# Residue changes in a minibinder against Lachancea kluyveri adenylate cyclase

The site on the guanylate cyclase domain of Lachancea kluyveri adenylate cyclase posed a problem in two kinds of chemistry. A leucine-rich helix offered nonpolar surface to bury, while the strand beside it offered backbone groups in need of hydrogen-bond partners.

Target sequence: AIVFTDIKNSTFLWELFPDAMRAAIKTHNDIMRRQLRIYGGYEVKTEGDAFMVAFPTPTSALVWCLSVQLKLLEAEWPEEITSIQDGCLITDNSGTKVYLGLSVRMGVHWGCPVPEIDLVTQRMDYLGPVVNKAARVS

Starting minibinder, 65 residues: NLERLLRELDEILAEMEKYAPGMSVVIEGGNITPYAAEPYDEEKFEELKRRLIRILRRIRRELAQ

This is the structural model for those sequences.
């Protein structure tokens, strides 16, 4: 099973609060990696805040994702990051969905490799075109 | 009890593989969204999706303690 993760709106956060983001990324990466050790995953590639990890089974991948999401809710985040949810950054499709700290999107894929075929285009869009933009800019 | 839930998850995932060539689950916030590009039996697959979401929520609750 393959898991891709990234932080929602990370480019914007880096521009607004670079020092706070540096601390937040450290917290995020520590949580991801500690939980990888617990659930037996392998870090295949990491580019800043984007992780690609592999697990022997989809069960372990899914449990890792749930565990990381819970640990992210329990973590302490710089005030700059959490205060955004009060002001201007957080929107949901139909109602306000407030995340504490960094909002991490996770995609777990397994089975025949059809979906990740990823069109060169890849990302299938995980949840929207924002990820495409981040991948190109650098 | 986590062990029993993980066995149920394994069973649900194995059953879902019979009805689709590949699977994805997107997790963001409290939302869990399973999907497959071309399930062989959409009605059966939708039933299994609901079971998958339910078992994952139970597992999340156990992990949170």
């Amino acid at each position: 099973a393959i898991v891709f993760t990234d932080i929602k709106n990370s480019t914007f956060l880096w521009e607004l609060f670079p020092d706070a983001m540096r601390a937040a990324i450290k917290t995020h990466n520590d949580i991801m990696r500690r939980q990888l050790r617990i659930y037996g995953g392998y870090e295949v590639k990491t580019e800043g805040d984007a992780f690609m990890v592999a697990f022997p089974t989809p069960t372990s991948a899914l449990v890792w994702c749930l565990s990381v999401q819970l640990k992210l809710l329990e973590a302490e985040w710089p005030e700059e990051i959490t205060s955004i949810q009060d002001g201007c950054l957080i929107t949901d499709n139909s109602g306000t969905k407030v995340y504490l700290g960094l909002s991490v999107r996770m995609g777990v894929h397994w089975g025949c490799p059809v979906p990740e075929i990823d069109l060169v285009t890849q990302r299938m869009d995980y949840l929207g075109p924002v990820v495409n933009k981040a991948a190109r800019v650098s | 009890n986590l062990e029993r839930l993980l066995r149920e998850l394994d069973e649900i995932l194995a059953e879902m593989e019979k009805y689709a060539p590949g699977m994805s689950v997107v997790i963001e916030g409290g939302n869990i969204t399973p999907y497959a590009a071309e399930p062989y039996d959409e009605e059966k697959f939708e039933e299994l999706k609901r079971r998958l979401i339910r078992i994952l929520r139970r597992i999340r609750r156990e992990l949170a303690q």

In the starting model, binder M23, V25 and I27 in the first strand made backbone hydrogen bonds with target W110, V108 and M106. The binder's two helices covered the target helix from P58 to L70. All structures and binding changes were computed, and none was confirmed by measurement. Each candidate was made from, and compared with, the incumbent, meaning the best design up to that point. Changes always refer to binder residues.

1. G22->T + N31->A left predicted affinity about the same, and the starting design was kept. Threonine in the first strand only grazed target W110 and G111, and position 31 had no steady partner before or after. Hydrogen bonds from binder E17 to target W110 and from binder P21 to target C112 disappeared without an evident net cost.

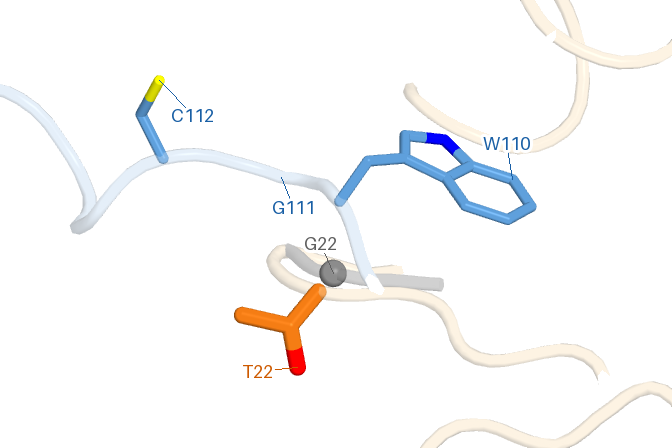
G22->T is shown near target W110, G111 and C112, with the old side chain gray, the new one orange and target residues blue. The close-ups each come from a single predicted structure, whose polar contacts are dashed; the text counts only contacts that most of the models share.

2. With E17->A + G22->A, predicted binding was essentially unchanged, and neither change was retained. Alanine at 17, in the first helix, could not hydrogen-bond to target W110, while the new methyl group at 22 rested on target G111. Gains and losses, including some elsewhere in the interface, may have balanced.

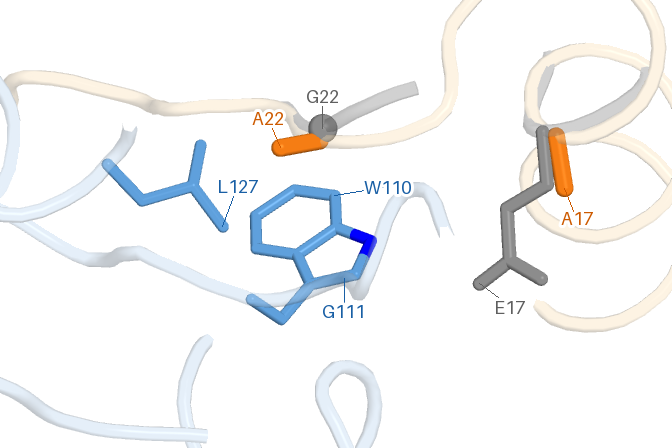
G22->A and E17->A are shown with target W110, G111 and L127, the old binder laid onto the new pose.

3. S24->T + G30->P was predicted to boost binding and became the incumbent. Threonine, which generally suits strands, preserved serine's hydrogen bond and packing with target H109. In the loop, proline lay against target V98 and Y99, where glycine had made no lasting contact. Its neighbors G29 and N31 gained hydrogen bonds to target Q69 and Y99, respectively, although binder E28 lost its salt bridge to target K8. A stiffer loop with more buried surface was a plausible explanation, but neither change was introduced alone.

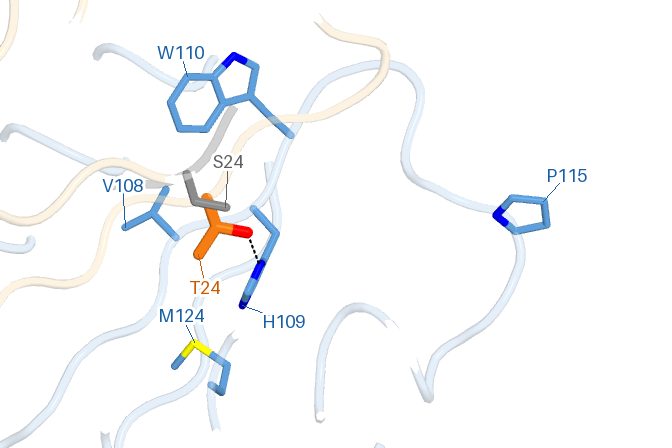
S24->T is shown with target V108, H109 and W110.

4. I27->L made little difference to predicted affinity and was not kept. Leucine maintained the strand's backbone bond to target M106 and exchanged packing against Q69 for C65, L66 and M106. The hydrogen bonds from binder G29 and N31 were lost, possibly offsetting the added nonpolar contact.

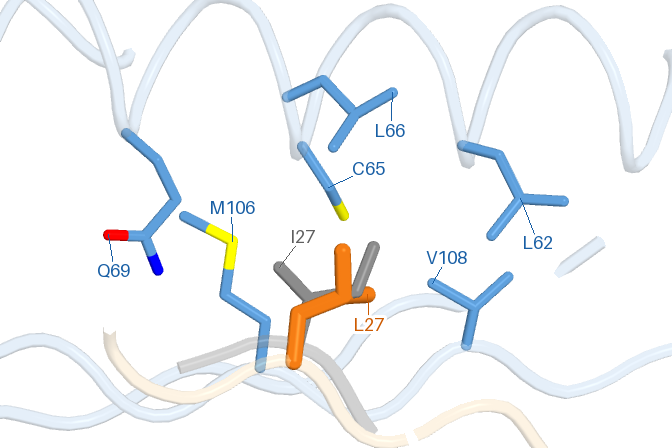
I27->L is shown among target C65, L66, Q69 and M106.

5. After G22->A alone, predicted affinity held level and the incumbent stayed. Glycine had made a backbone hydrogen bond to target C112 in this background, whereas alanine merely brushed W110 and G111. Binder E17 lost its bond to target W110, while binder T24 and V26 picked up contacts around target N132.

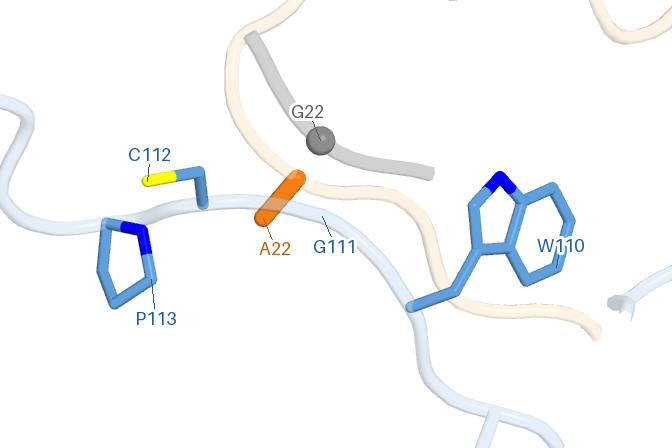
G22->A is shown beside target W110, G111, C112 and P113.

6. D10->N + P30->Y + I59->L was predicted to diminish binding and was set aside. In the binder helices, N10 and L59 reproduced the earlier contacts with target T59 and L66. Tyrosine at 30 touched target V98 but not Y99, which also lost its hydrogen bond from binder N31. The loop was thus a reasonable suspect, though the three effects could not be separated.

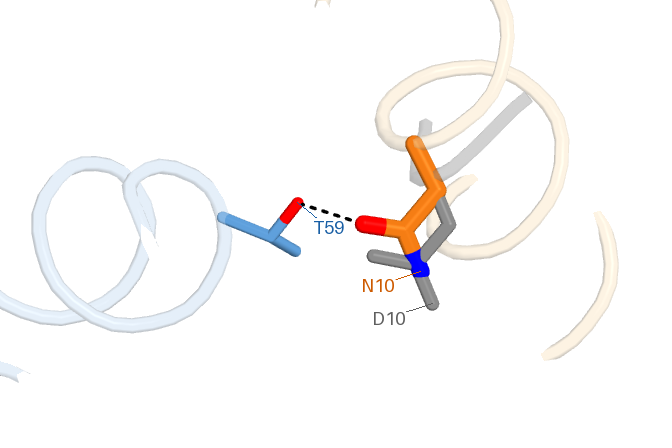
D10->N is shown next to target T59.

7. With E28->H, predicted affinity rose, and this candidate became the incumbent. Glutamate at the end of the first strand had rested only against target R105. Histidine kept that contact, added packing against target Y99 and hydrogen-bonded to S103. Its ring, both aromatic and polar, probably suited a spot bordered by tyrosine and serine.

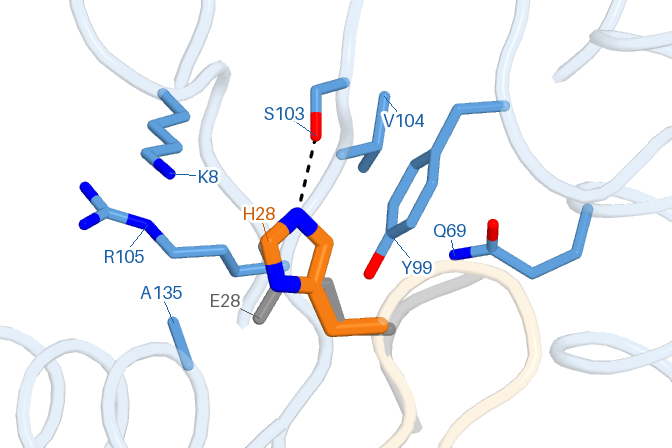
E28->H is shown with target K8, Y99, S103 and R105.

8. E3->R + G22->A + T33->K produced no appreciable shift in predicted binding and was not carried forward. Position 3 in the first helix and position 33 in the second strand had no steady target contact with either residue, so the new positive charges found no partners. Alanine at 22, like glycine, only skimmed the target around G111.

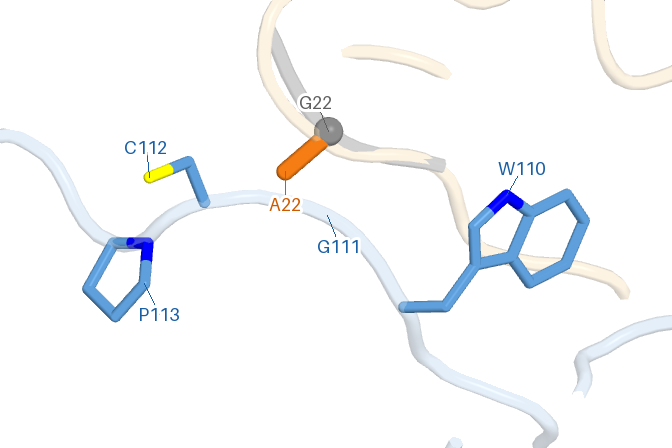
G22->A is shown near target W110 through P113.

9. Predicted affinity for L13->H + P30->Y was lower, and the incumbent was retained. Leucine in the first helix had nestled among target P58, T59, L62 and W110. Histidine gained a hydrogen bond to T59 but lost L62, placing a polar ring in a largely nonpolar patch. Tyrosine at 30 reached target L70, L73 and T96 and kept V98, but gave up Y99. Either change could have been responsible.

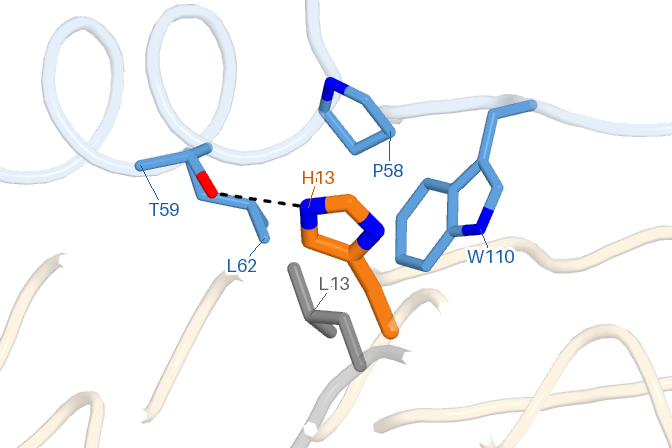
L13->H is shown among target P58, T59, L62 and W110.

10. For G22->A + T33->K + F45->M, predicted affinity was slightly higher, and all three changes entered the incumbent. Alanine settled against target G111, which glycine had only grazed. Positions 33 and 45, the latter in the second helix, had no steady target contact before or after. Since G22->A had been neutral alone and in other combinations, the contacts did not explain this small gain.

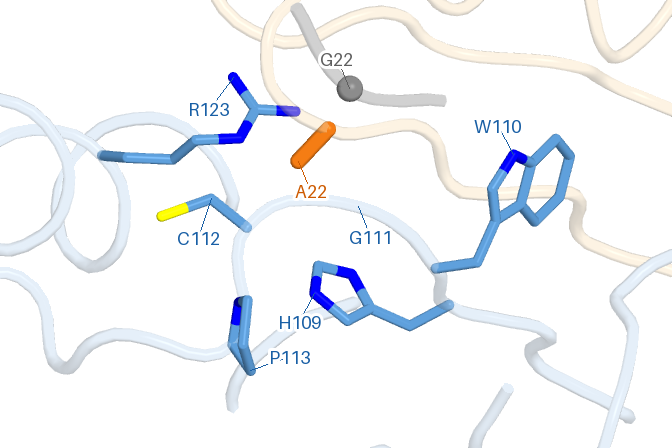
G22->A is shown with target H109 through P113 and R123.

11. D10->E + V26->F + A36->Q left predicted binding much as it was and was not adopted. Phenylalanine in the first strand spread over target G107, V120, R123 and M124, where valine had scarcely reached M106. The longer glutamate at 10 still touched target T59 but lost the hydrogen bond, and position 36 remained without a partner. The extra aromatic contact brought no net benefit in this combination.

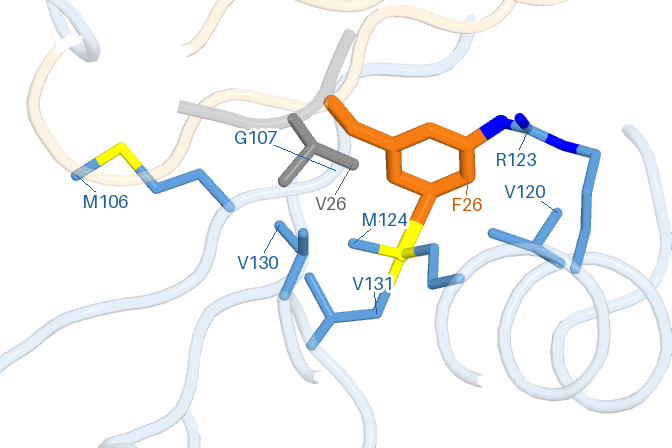
V26->F is shown with target M106, G107, V120, R123 and M124.

12. With H28->E + E38->K, predicted affinity fell, so the incumbent stood. Glutamate formed a salt bridge with target K8 and kept R105, but surrendered histidine's contacts with Y99 and S103. Loop position 38 engaged the target in neither form. Read alongside candidate 7, this suggested that the salt bridge was a poor substitute for the ring's interactions.

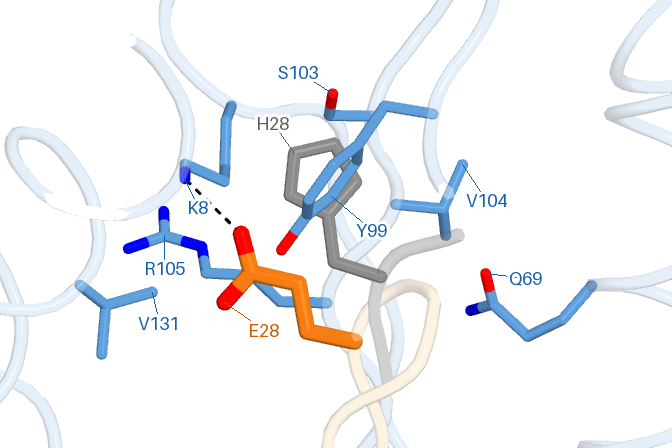
H28->E is shown with target K8, Y99, S103 and R105.

13. P30->I was predicted to diminish binding and was discarded. Isoleucine retained contact with target V98 but lost Y99, as tyrosine had at this position. This single change indicated that nonpolar character was not sufficient. Proline's compact ring and restricted backbone probably helped seat the loop against target Y99.

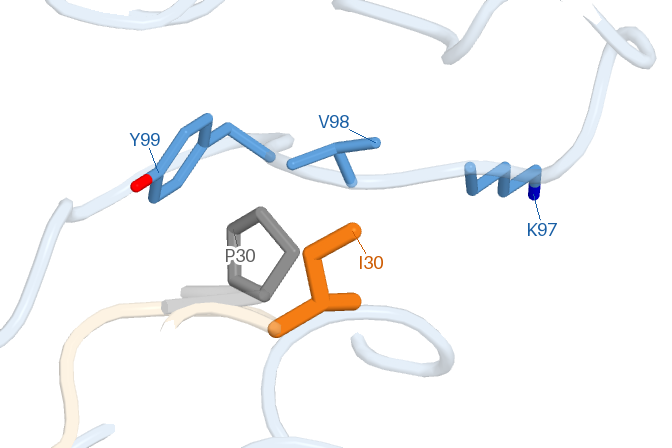
P30->I is shown beside target K97, V98 and Y99.

14. For A22->G + G29->R, predicted affinity was far lower, and neither change was kept. Glycine at 22 loosened the contact with target G111, though the choice between glycine and alanine had mattered little before. Arginine at 29 touched target Y99 and hydrogen-bonded to the backbone of L100 and L102, but the backbone bond to Q69 vanished. Binder I27, H28 and P30 also lost packing with target Q69, Y99 and V98, respectively. The large side chain may have disturbed a turn that relied on glycine's small size and conformational freedom.

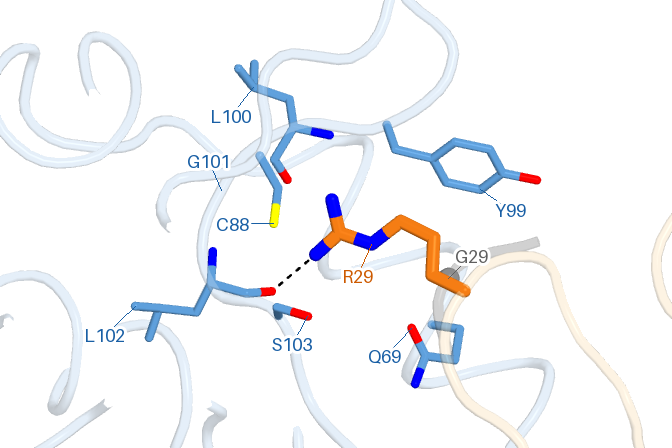
G29->R is shown with target Q69, Y99, L100 and L102.

15. H28->E + G29->R was predicted to diminish binding greatly, leaving the incumbent in place. Glutamate again traded target Y99 and S103 for the K8 salt bridge. Arginine made hydrogen bonds to target Q69, V98 and L100, yet binder P30 came away from target V98 and Y99, and binder N31 lost its bond to Y99. The drop exceeded that of candidate 12, which shared H28->E, pointing to an added cost from arginine.

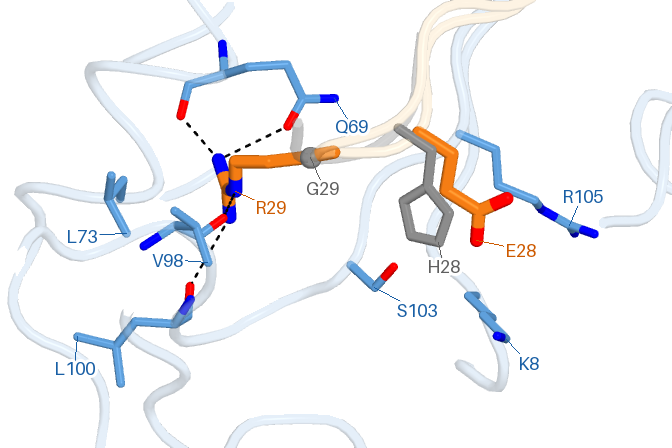
G29->R and H28->E are shown with target K8, Q69, V98, L100 and R105.

16. With P21->G + H28->E + G29->R, predicted affinity fell steeply, and the candidate was dropped. Glycine at loop position 21 preserved the backbone bond to target C112, and glutamate at 28 made the same trade as before. Arginine lay against target V98 and bonded to the backbone of L100 and L102, while binder P30 and N31 again lost their contacts. Arginine's new bonds apparently could not make up for the disrupted loop, although it was never tested alone.

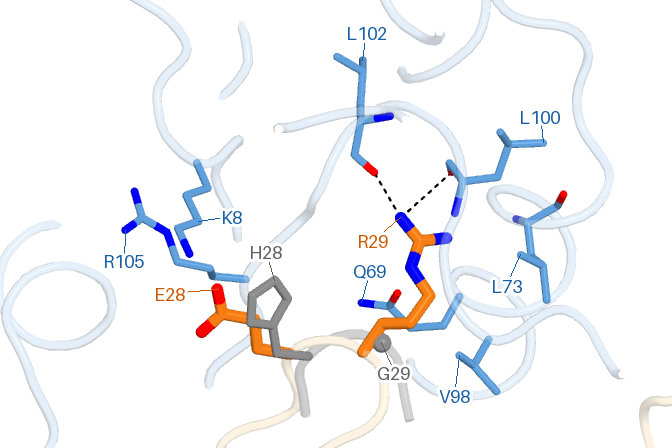
G29->R and H28->E are shown with target K8, V98, L100, L102 and R105.

The best design overall was candidate 10, carrying G22->A + S24->T + E28->H + G30->P + T33->K + F45->M. Its predicted affinity was far higher than that of the starting design, and its interface was modelled with confidence.

Final sequence: NLERLLRELDEILAEMEKYAPAMTVVIHGPNIKPYAAEPYDEEKMEELKRRLIRILRRIRRELAQ

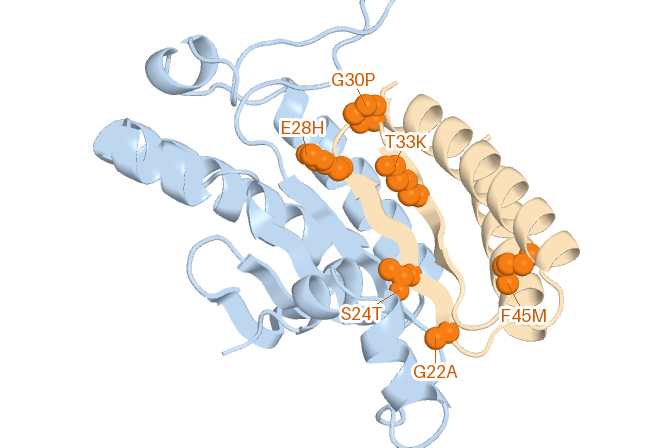
The final complex is shown with the target pale blue, the binder pale orange and the side chains that differ from the start as orange spheres.

The predictions favored a binder that paired with the target strand through the backbone of positions 23, 25 and 27 and covered the target helix with nonpolar side chains, notably binder L13, L56, I59 and L63. A small hydroxyl-bearing residue at 24 met target H109, and aspartate at 10 met target T59. These contacts persisted from the start, although most were never tested individually.

The clearest predicted preferences lay around target Q69, V98, Y99 and S103: histidine at binder position 28 for ring packing and a hydrogen bond, glycine at 29 for the turn, and proline at 30 for a compact fit against the target loop. Position 22 tolerated several small residues, and 27 accepted isoleucine or leucine. The predictions disfavored glutamate at 28, isoleucine at 30, combinations containing tyrosine at 30 or histidine at 13 and, most strongly, those containing arginine at 29.